The target was a restriction endonuclease domain-containing protein from unclassified Cyanobacteriota.

Target sequence, possibly a single domain: MIPENLLNQAARWGFRYEVDKCGMTSIYSNNPDDRWKLELVSDRWILKINEIPQINFVSTEALQFLERQWLQNKTNNSGETDTE

Starting nanobody, numbered sequentially along the chain: QVQLVETGGGLVQPGGSLRLSCTASGFKVRDYTTTWYRQAPGKQRELVAVIIFFADKTNYTDSVRGRFTISRDNTKNMVYLQMNSLKPEDTAVYYCNVDFKNSWGQGTQVTVSS

Predicted complex (target, then binder):
């Protein structure tokens, strides 16, 4: 239930996620320049940087991380439509 | 305009200390995860330390754990890497980076040599 809501919110923010056949869940950045991913292990989201585990998040922290990444991507992307 | 500038490098003897600074402009460091990386000549760039902005969670690569401390000063909009007990193996160009981007500044050279 928390994982389902988190995945739904991540998808709404545009993050890709995969659930493998063993039920292991990973969330990836949709920005190809980013080098992070979150991997769900038991009840913790492991932040990996360049595939090396760095930080463990509880679900609320994982949501904060994702929200911040989404806000940054939104700011970076929305400025160019053009006006110029 | 978003920019990061690394400073504080230099020549130091083994066992010495340096404090590197990462000065941000165009954004607030309190809103971003900051990492320090280093690259020695002929080697791949490696992660040294990370600080997660919202929880003050940190991590370090094993070779520097206990000797280096990453920290953040939100008032000055800076992130620091305090490097103690320096060894010749720490010789490298050090870079700060935000939000895991694959975009790098010029870095600051640290040389540990007698």
């Amino acid at each position: 239930m928390i994982p389902e809501n988190l995945l739904n919110q991540a998808a709404r923010w545009g993050f890709r996620y995969e659930v493998d056949k063993c039920g292991m869940t990973s969330i990836y950045s949709n920005n190809p320049d980013d080098r992070w991913k979150l991997e769900l292990v038991s009840d913790r989201w492991i932040l990996k940087i360049n595939e090396i585990p760095q930080i463990n998040f509880v679900s609320t922290e994982a949501l904060q991380f994702l929200e911040r990444q989404w806000l940054q991507n939104k700011t970076n992307n929305s400025g160019e439509t053009d006006t110029e | 305009q978003v920019q990061l500038v690394e400073t504080g490098g230099g020549l130091v003897q083994p066992g010495g200390s340096l404090r590197l600074s990462c000065t941000a402009s165009g954004f607030k460091v309190r809103d971003y995860t900051t990492t320090w990386y280093r690259q020695a000549p002929g080697k791949q760039r490696e992660l040294v330390a990370v600080i997660i902005f919202f929880a003050d969670k940190t991590n370090y690569t094993d070779s520097v754990r206990g000797r280096f401390t990453i920290s953040r000063d939100n008032t000055k909009n800076m992130v620091y890497l305090q490097m103690n007990s320096l060894k010749p193996e720490d010789t490298a160009v050090y870079y700060c980076n935000v939000d895991f981007k694959n975009s790098w500044g010029q870095g600051t050279q640290v040389t540990v040599s007698s």

All structures and binding effects were predicted by computation, and none was measured.

Round 1 combined F54Y, A55L and K101S, and predicted affinity decreased. In the starting binder, CDR2 Phe54 lay against target Phe57, Glu61, Gln64 and Phe65, Ala55 grazed Glu61, and CDR3 Lys101 formed a salt bridge with target Asp34. The variant could not be placed reliably, so no single substitution could be blamed.

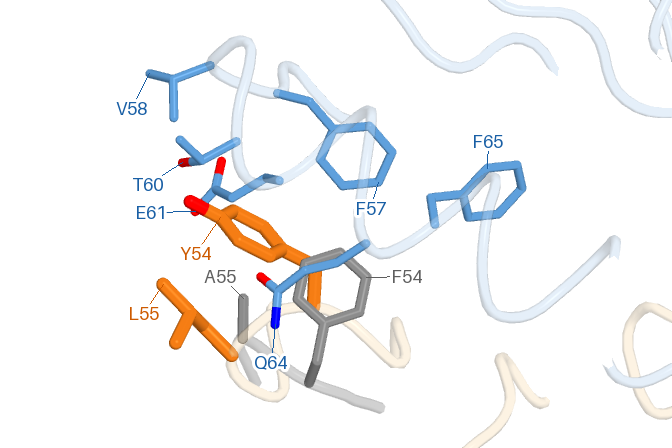
F54Y and A55L overlaid on the earlier pose near target Phe57, Glu61 and Phe65, with old side chains gray, new ones orange and target residues blue. Only one of the repeated predictions is pictured each time, with dashes for its possible hydrogen bonds; the text counts only contacts that most of the models share.

Round 2 paired I52V with D99N for a predicted gain. The smaller Val52 kept CDR2's contacts with target Ile55 and Phe57. In CDR3, Asp99 had hydrogen-bonded to target Gln72, whereas neutral Asn99 bonded to Gln69 and touched Ile49. The pose shifted, bringing binder Thr35 and Tyr37 into hydrogen bonds with target Gln54. Both substitutions entered the working design, their separate contributions unknown.

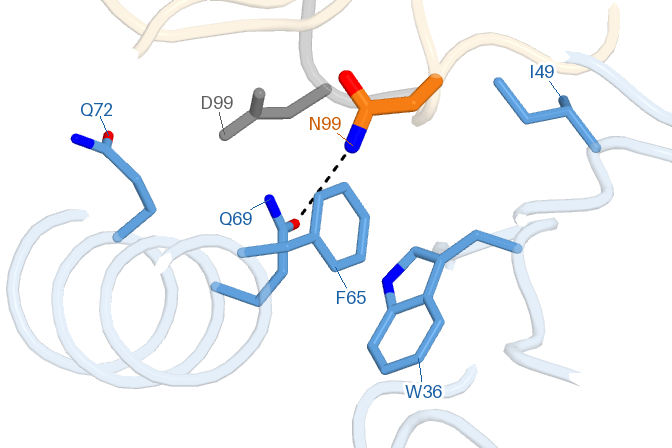
D99N near target Ile49, Gln69 and Gln72.

In round 3, F54S and N102Y had a negative predicted effect. Binder Asn102 had rested against target Arg35, and Phe54 against the patch around target Phe57 and Phe65. Small, polar serine would probably cover those rings poorly, although no dependable complex emerged to show it.

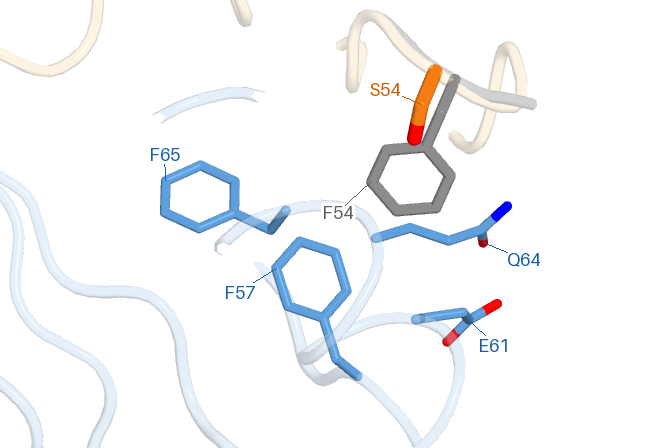
F54S overlaid on the earlier pose near target Phe57 and Phe65.

Round 4, T35Y with V50L, was expected to reduce affinity. Binder Tyr35 still hydrogen-bonded to target Gln54, but Leu50 lost valine's packing against that residue. The binder adopted a different pose, perhaps to accommodate the larger side chains.

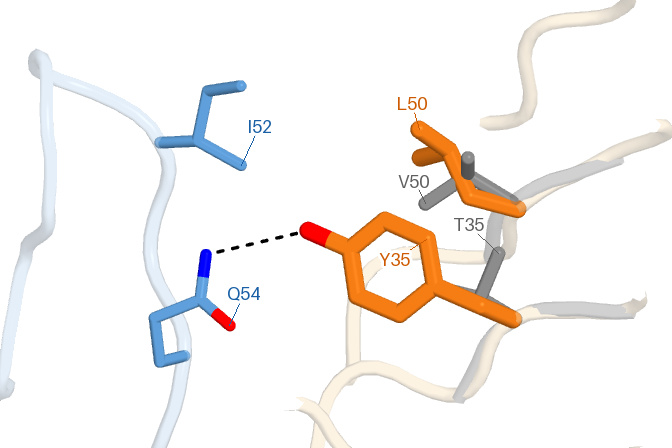
T35Y and V50L near target Ile52 and Gln54, with the old binder overlaid on the new pose.

Round 5 tested F54Y with N59K and gave a large predicted loss. Binder Asn59 had hydrogen-bonded to the backbone of target Gln54 and leaned on Ile55. A long, charged lysine may suit that strand less than a short amide, but the variant's placement was uncertain and the ring at binder position 54 had also changed.

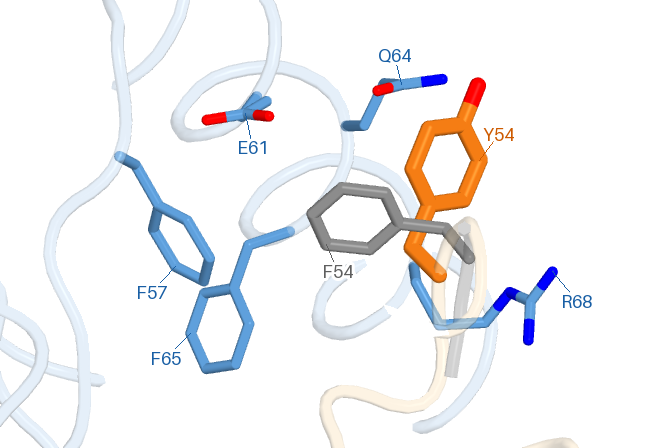
F54Y overlaid on the earlier pose near target Phe57, Phe65 and Arg68.

With D31G, K57I and N99K in round 6, predicted affinity fell sharply. Binder Asp31 and Lys57 had formed salt bridges with target Arg68 and Glu61, respectively. Removing both charges, while placing lysine near hydrophobic target Ile49, offered a plausible explanation, though the new contacts were unresolved.

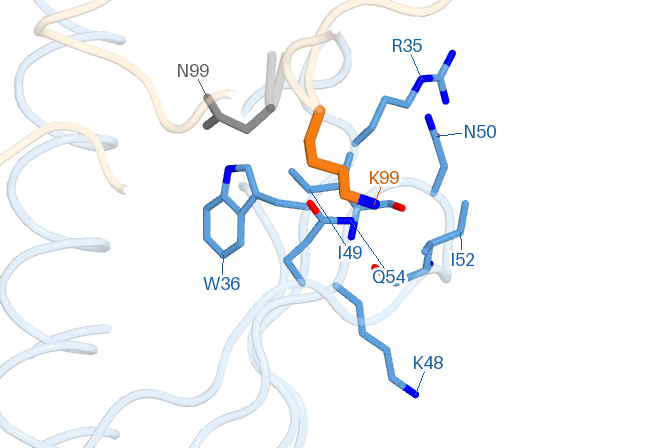
N99K overlaid on the earlier pose near target Arg35, Trp36 and Ile49.

Round 7 introduced Y32M and K57F, with a strongly negative predicted effect. Methionine lacked the hydroxyl of CDR1 Tyr32, which had hydrogen-bonded to target Gln72, and phenylalanine could not replace lysine's charge pairing with target Glu61. No reliable binding mode was found.

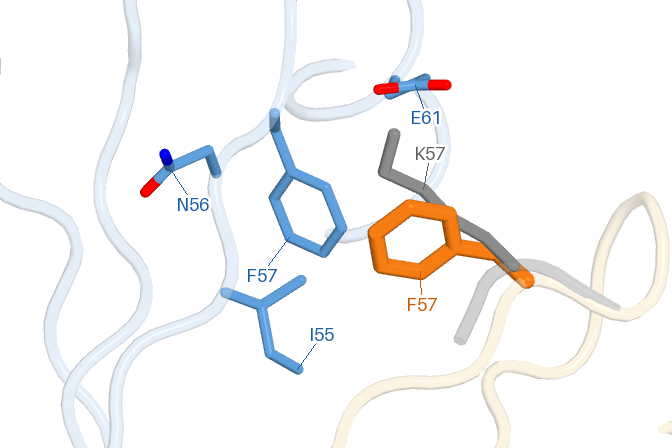
K57F near target Ile55, Phe57 and Glu61.

Y32V and T58N, in round 8, were expected to reduce affinity greatly. Binder Thr58 had only brushed target Ile55, making the loss of Tyr32's contact with target Gln72 a possible cause. Without a trustworthy pose, this remained a guess.

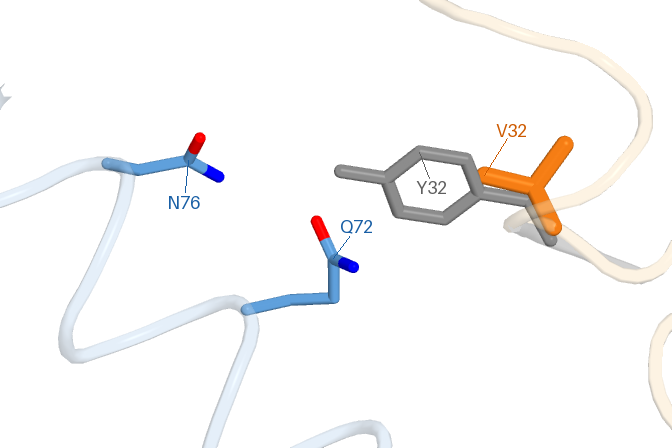
Y32V overlaid on the earlier pose near target Gln72 and Asn76.

Round 9 combined D31Q and F53L, producing a large predicted loss. Glutamine removed the charge that had paired with target Arg68, and leucine removed a ring lying against target Phe65 and Arg68. Either could have loosened the hold on this helix, but the complex was too uncertain to tell.

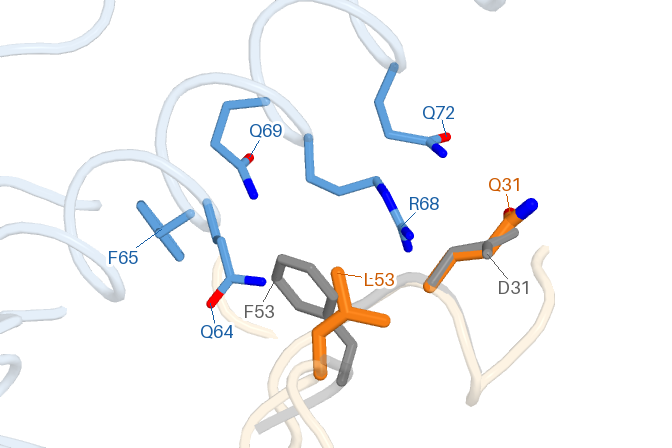
F53L and D31Q overlaid on the earlier pose near target Phe65 and Arg68.

In round 10, T35S and N59M lowered predicted affinity. Both original binder residues had hydrogen-bonded to target Gln54. Serine kept a hydroxyl, whereas methionine had no amide to offer the target backbone. That may have mattered, although the variant had no well-defined placement.

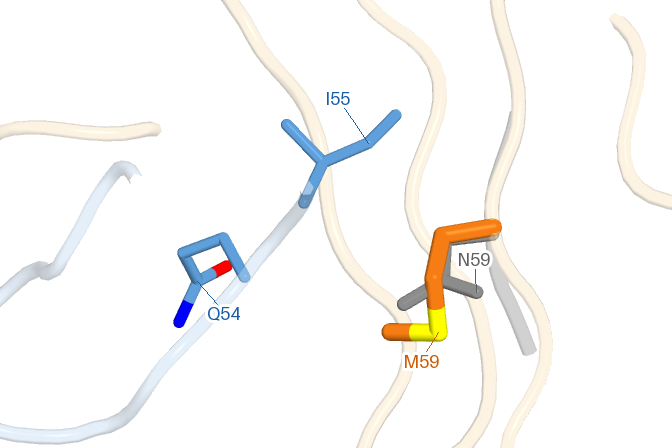
N59M near target Gln54 and Ile55.

Round 11 tried F54L and N59L, and predicted affinity decreased steeply. The leucines replaced the binder's aromatic contact with target Phe57 and Phe65 and its polar contact with the Gln54 backbone. The pose was unresolved, but hydrophobicity alone appeared insufficient to fill both roles.

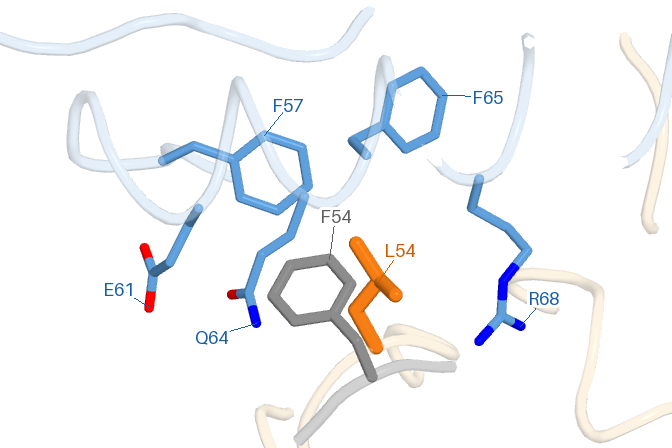
F54L overlaid on the earlier pose near target Phe57 and Phe65.

Round 12 brought together Y32S, T33V and A55L, and the predicted effect was positive. Binder Ala55 had made no steady contact, while Leu55 reached target Phe57, Glu61 and Gln64. Val33 settled against target Phe65, which threonine had only skimmed. This added nonpolar packing may have outweighed the hydrogen bond to target Gln72 lost with Tyr32. As the pose shifted, binder Val50 gained contacts with target Ile49 and Ile55, while Thr35 and Tyr37 lost their bonds to target Gln54. All three substitutions were carried forward.

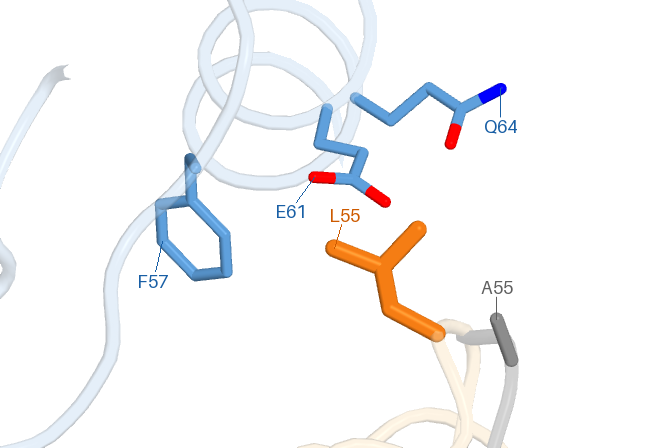
A55L near target Phe57, Glu61 and Gln64.

In round 13, K57Y and N59E caused a large predicted loss. Binder Tyr57 still touched target Ile55 but lost lysine's salt bridge to Glu61 and hydrogen bond to the Asn56 backbone. Glu59 made no lasting contact, where asparagine had bonded to both the backbone and side chain of target Gln54. These losses suggested that the original pair anchored CDR2 along the target strand.

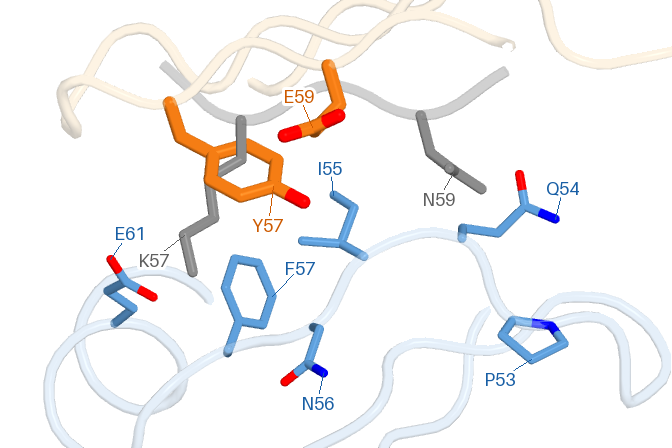
K57Y and N59E near target Gln54, Ile55, Asn56 and Glu61.

Round 14 applied R30S, S32Y and T58K, and predicted affinity declined. The restored binder Tyr32 lay against target Gln72 without its former hydrogen bond, and positions 30 and 58 stayed peripheral. Binder Val50 lost contact with target Ile49, while Asn99 gained a bond to target Gln69. These mixed changes did not clearly explain the result.

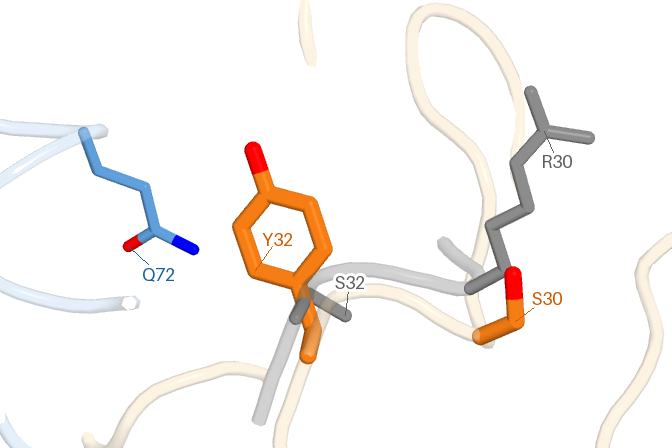
S32Y and R30S with target Gln72.

D31W and N99Q left predicted affinity about unchanged in round 15. Binder Trp31 traded the salt bridge with target Arg68 for packing against it, and Gln99 hydrogen-bonded to target Gln69 instead of Gln72. The exchanges may have balanced out, and neither was kept.

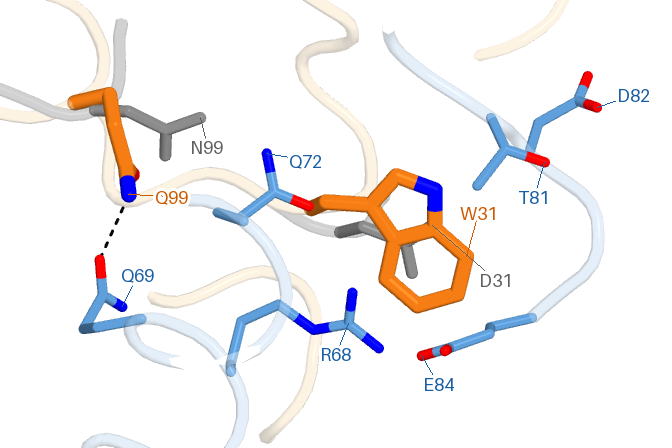
D31W and N99Q near target Arg68, Gln69 and Gln72.

Round 16, F54Y with T58M, was expected to enhance affinity. Binder Tyr54 lay against target Phe65 and Arg68, as phenylalanine had in the working design, and Met58, like threonine, only grazed target Ile55. The contacts therefore did not explain the gain. F54Y had accompanied predicted losses in rounds 1 and 5, suggesting that its companion substitutions or the shifted pose mattered. Both changes were retained.

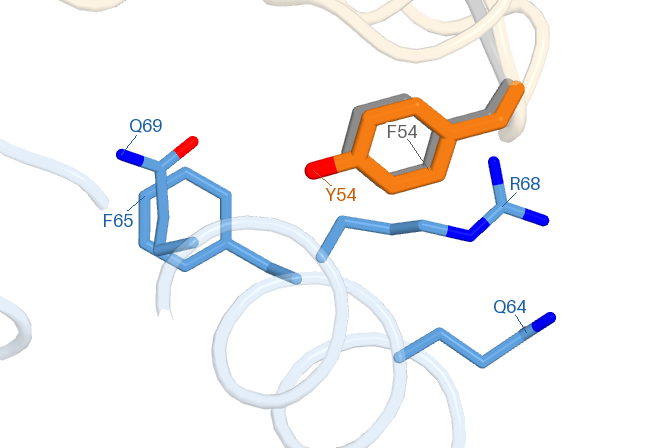
F54Y near target Gln64, Phe65 and Arg68.

In round 17, K28S and K101S had an essentially neutral predicted effect. Binder position 28 had no steady target contact before or after. Ser101 lost lysine's hydrogen bond to target Asn73 but kept the backbone bond to Arg35, which needs no particular side chain. The working design stayed as it was.

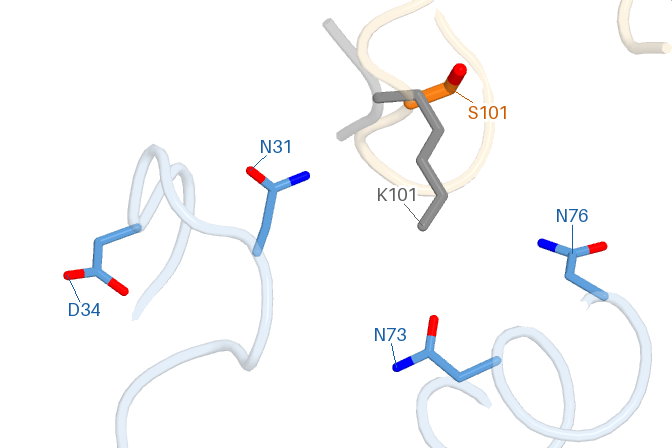
K101S near target Asp34 and Asn73.

Round 18 paired F53V with N102S, and predicted affinity increased. Binder Phe53 no longer contacted the target steadily, nor did valine, and position 102 remained at the fringe of target Arg35. Neighbouring binder Val52 gained packing against target Ile55, so the benefit may have been indirect. Both substitutions were kept.

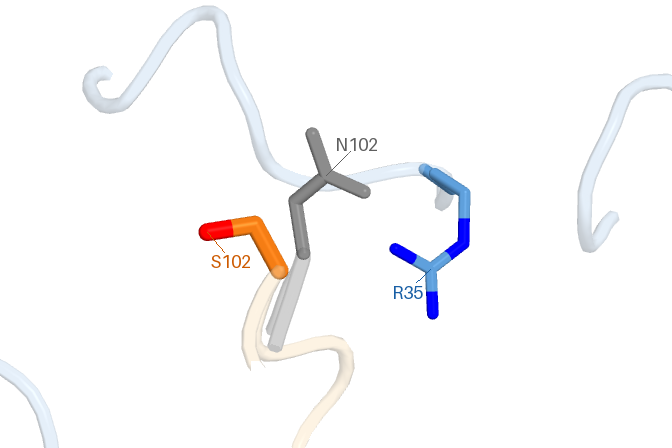
N102S near target Arg35.

The round 18 design was the best overall, with a large predicted gain over the start. It carried Y32S, T33V, I52V, F53V, F54Y, A55L, T58M, D99N and N102S.

Final sequence: QVQLVETGGGLVQPGGSLRLSCTASGFKVRDSVTTWYRQAPGKQRELVAVIVVYLDKMNYTDSVRGRFTISRDNTKNMVYLQMNSLKPEDTAVYYCNVNFKSSWGQGTQVTVSS

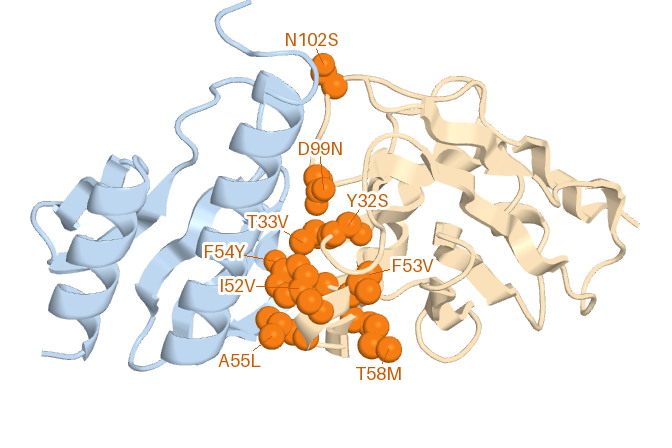
The final complex, with the target pale blue, the binder pale orange and side chains that differ from the start as orange spheres.

The predictions favored a binder that covered the target's hydrophobic Trp36, Ile49, Ile55, Phe57 and Phe65. Compact valines at binder positions 33, 50 and 52, leucine at 55 and aromatic rings at 54 and 100 supplied that cover, although Phe100 was never varied. Beside this patch, they favored positively charged Lys57 for target Glu61 and the Asn56 backbone, and the short amide of Asn59 for target Gln54. Binder Asp31 and Asn99 engaged target Arg68 and Gln72, with tryptophan and glutamine tolerated together in their place.

The predictions argued against replacing binder Lys57 or Asn59, removing the ring at 54, or enlarging positions 35 and 50 together. Every such variant showed a predicted loss, though substitutions were always tested in combination, so these preferences remained inferences.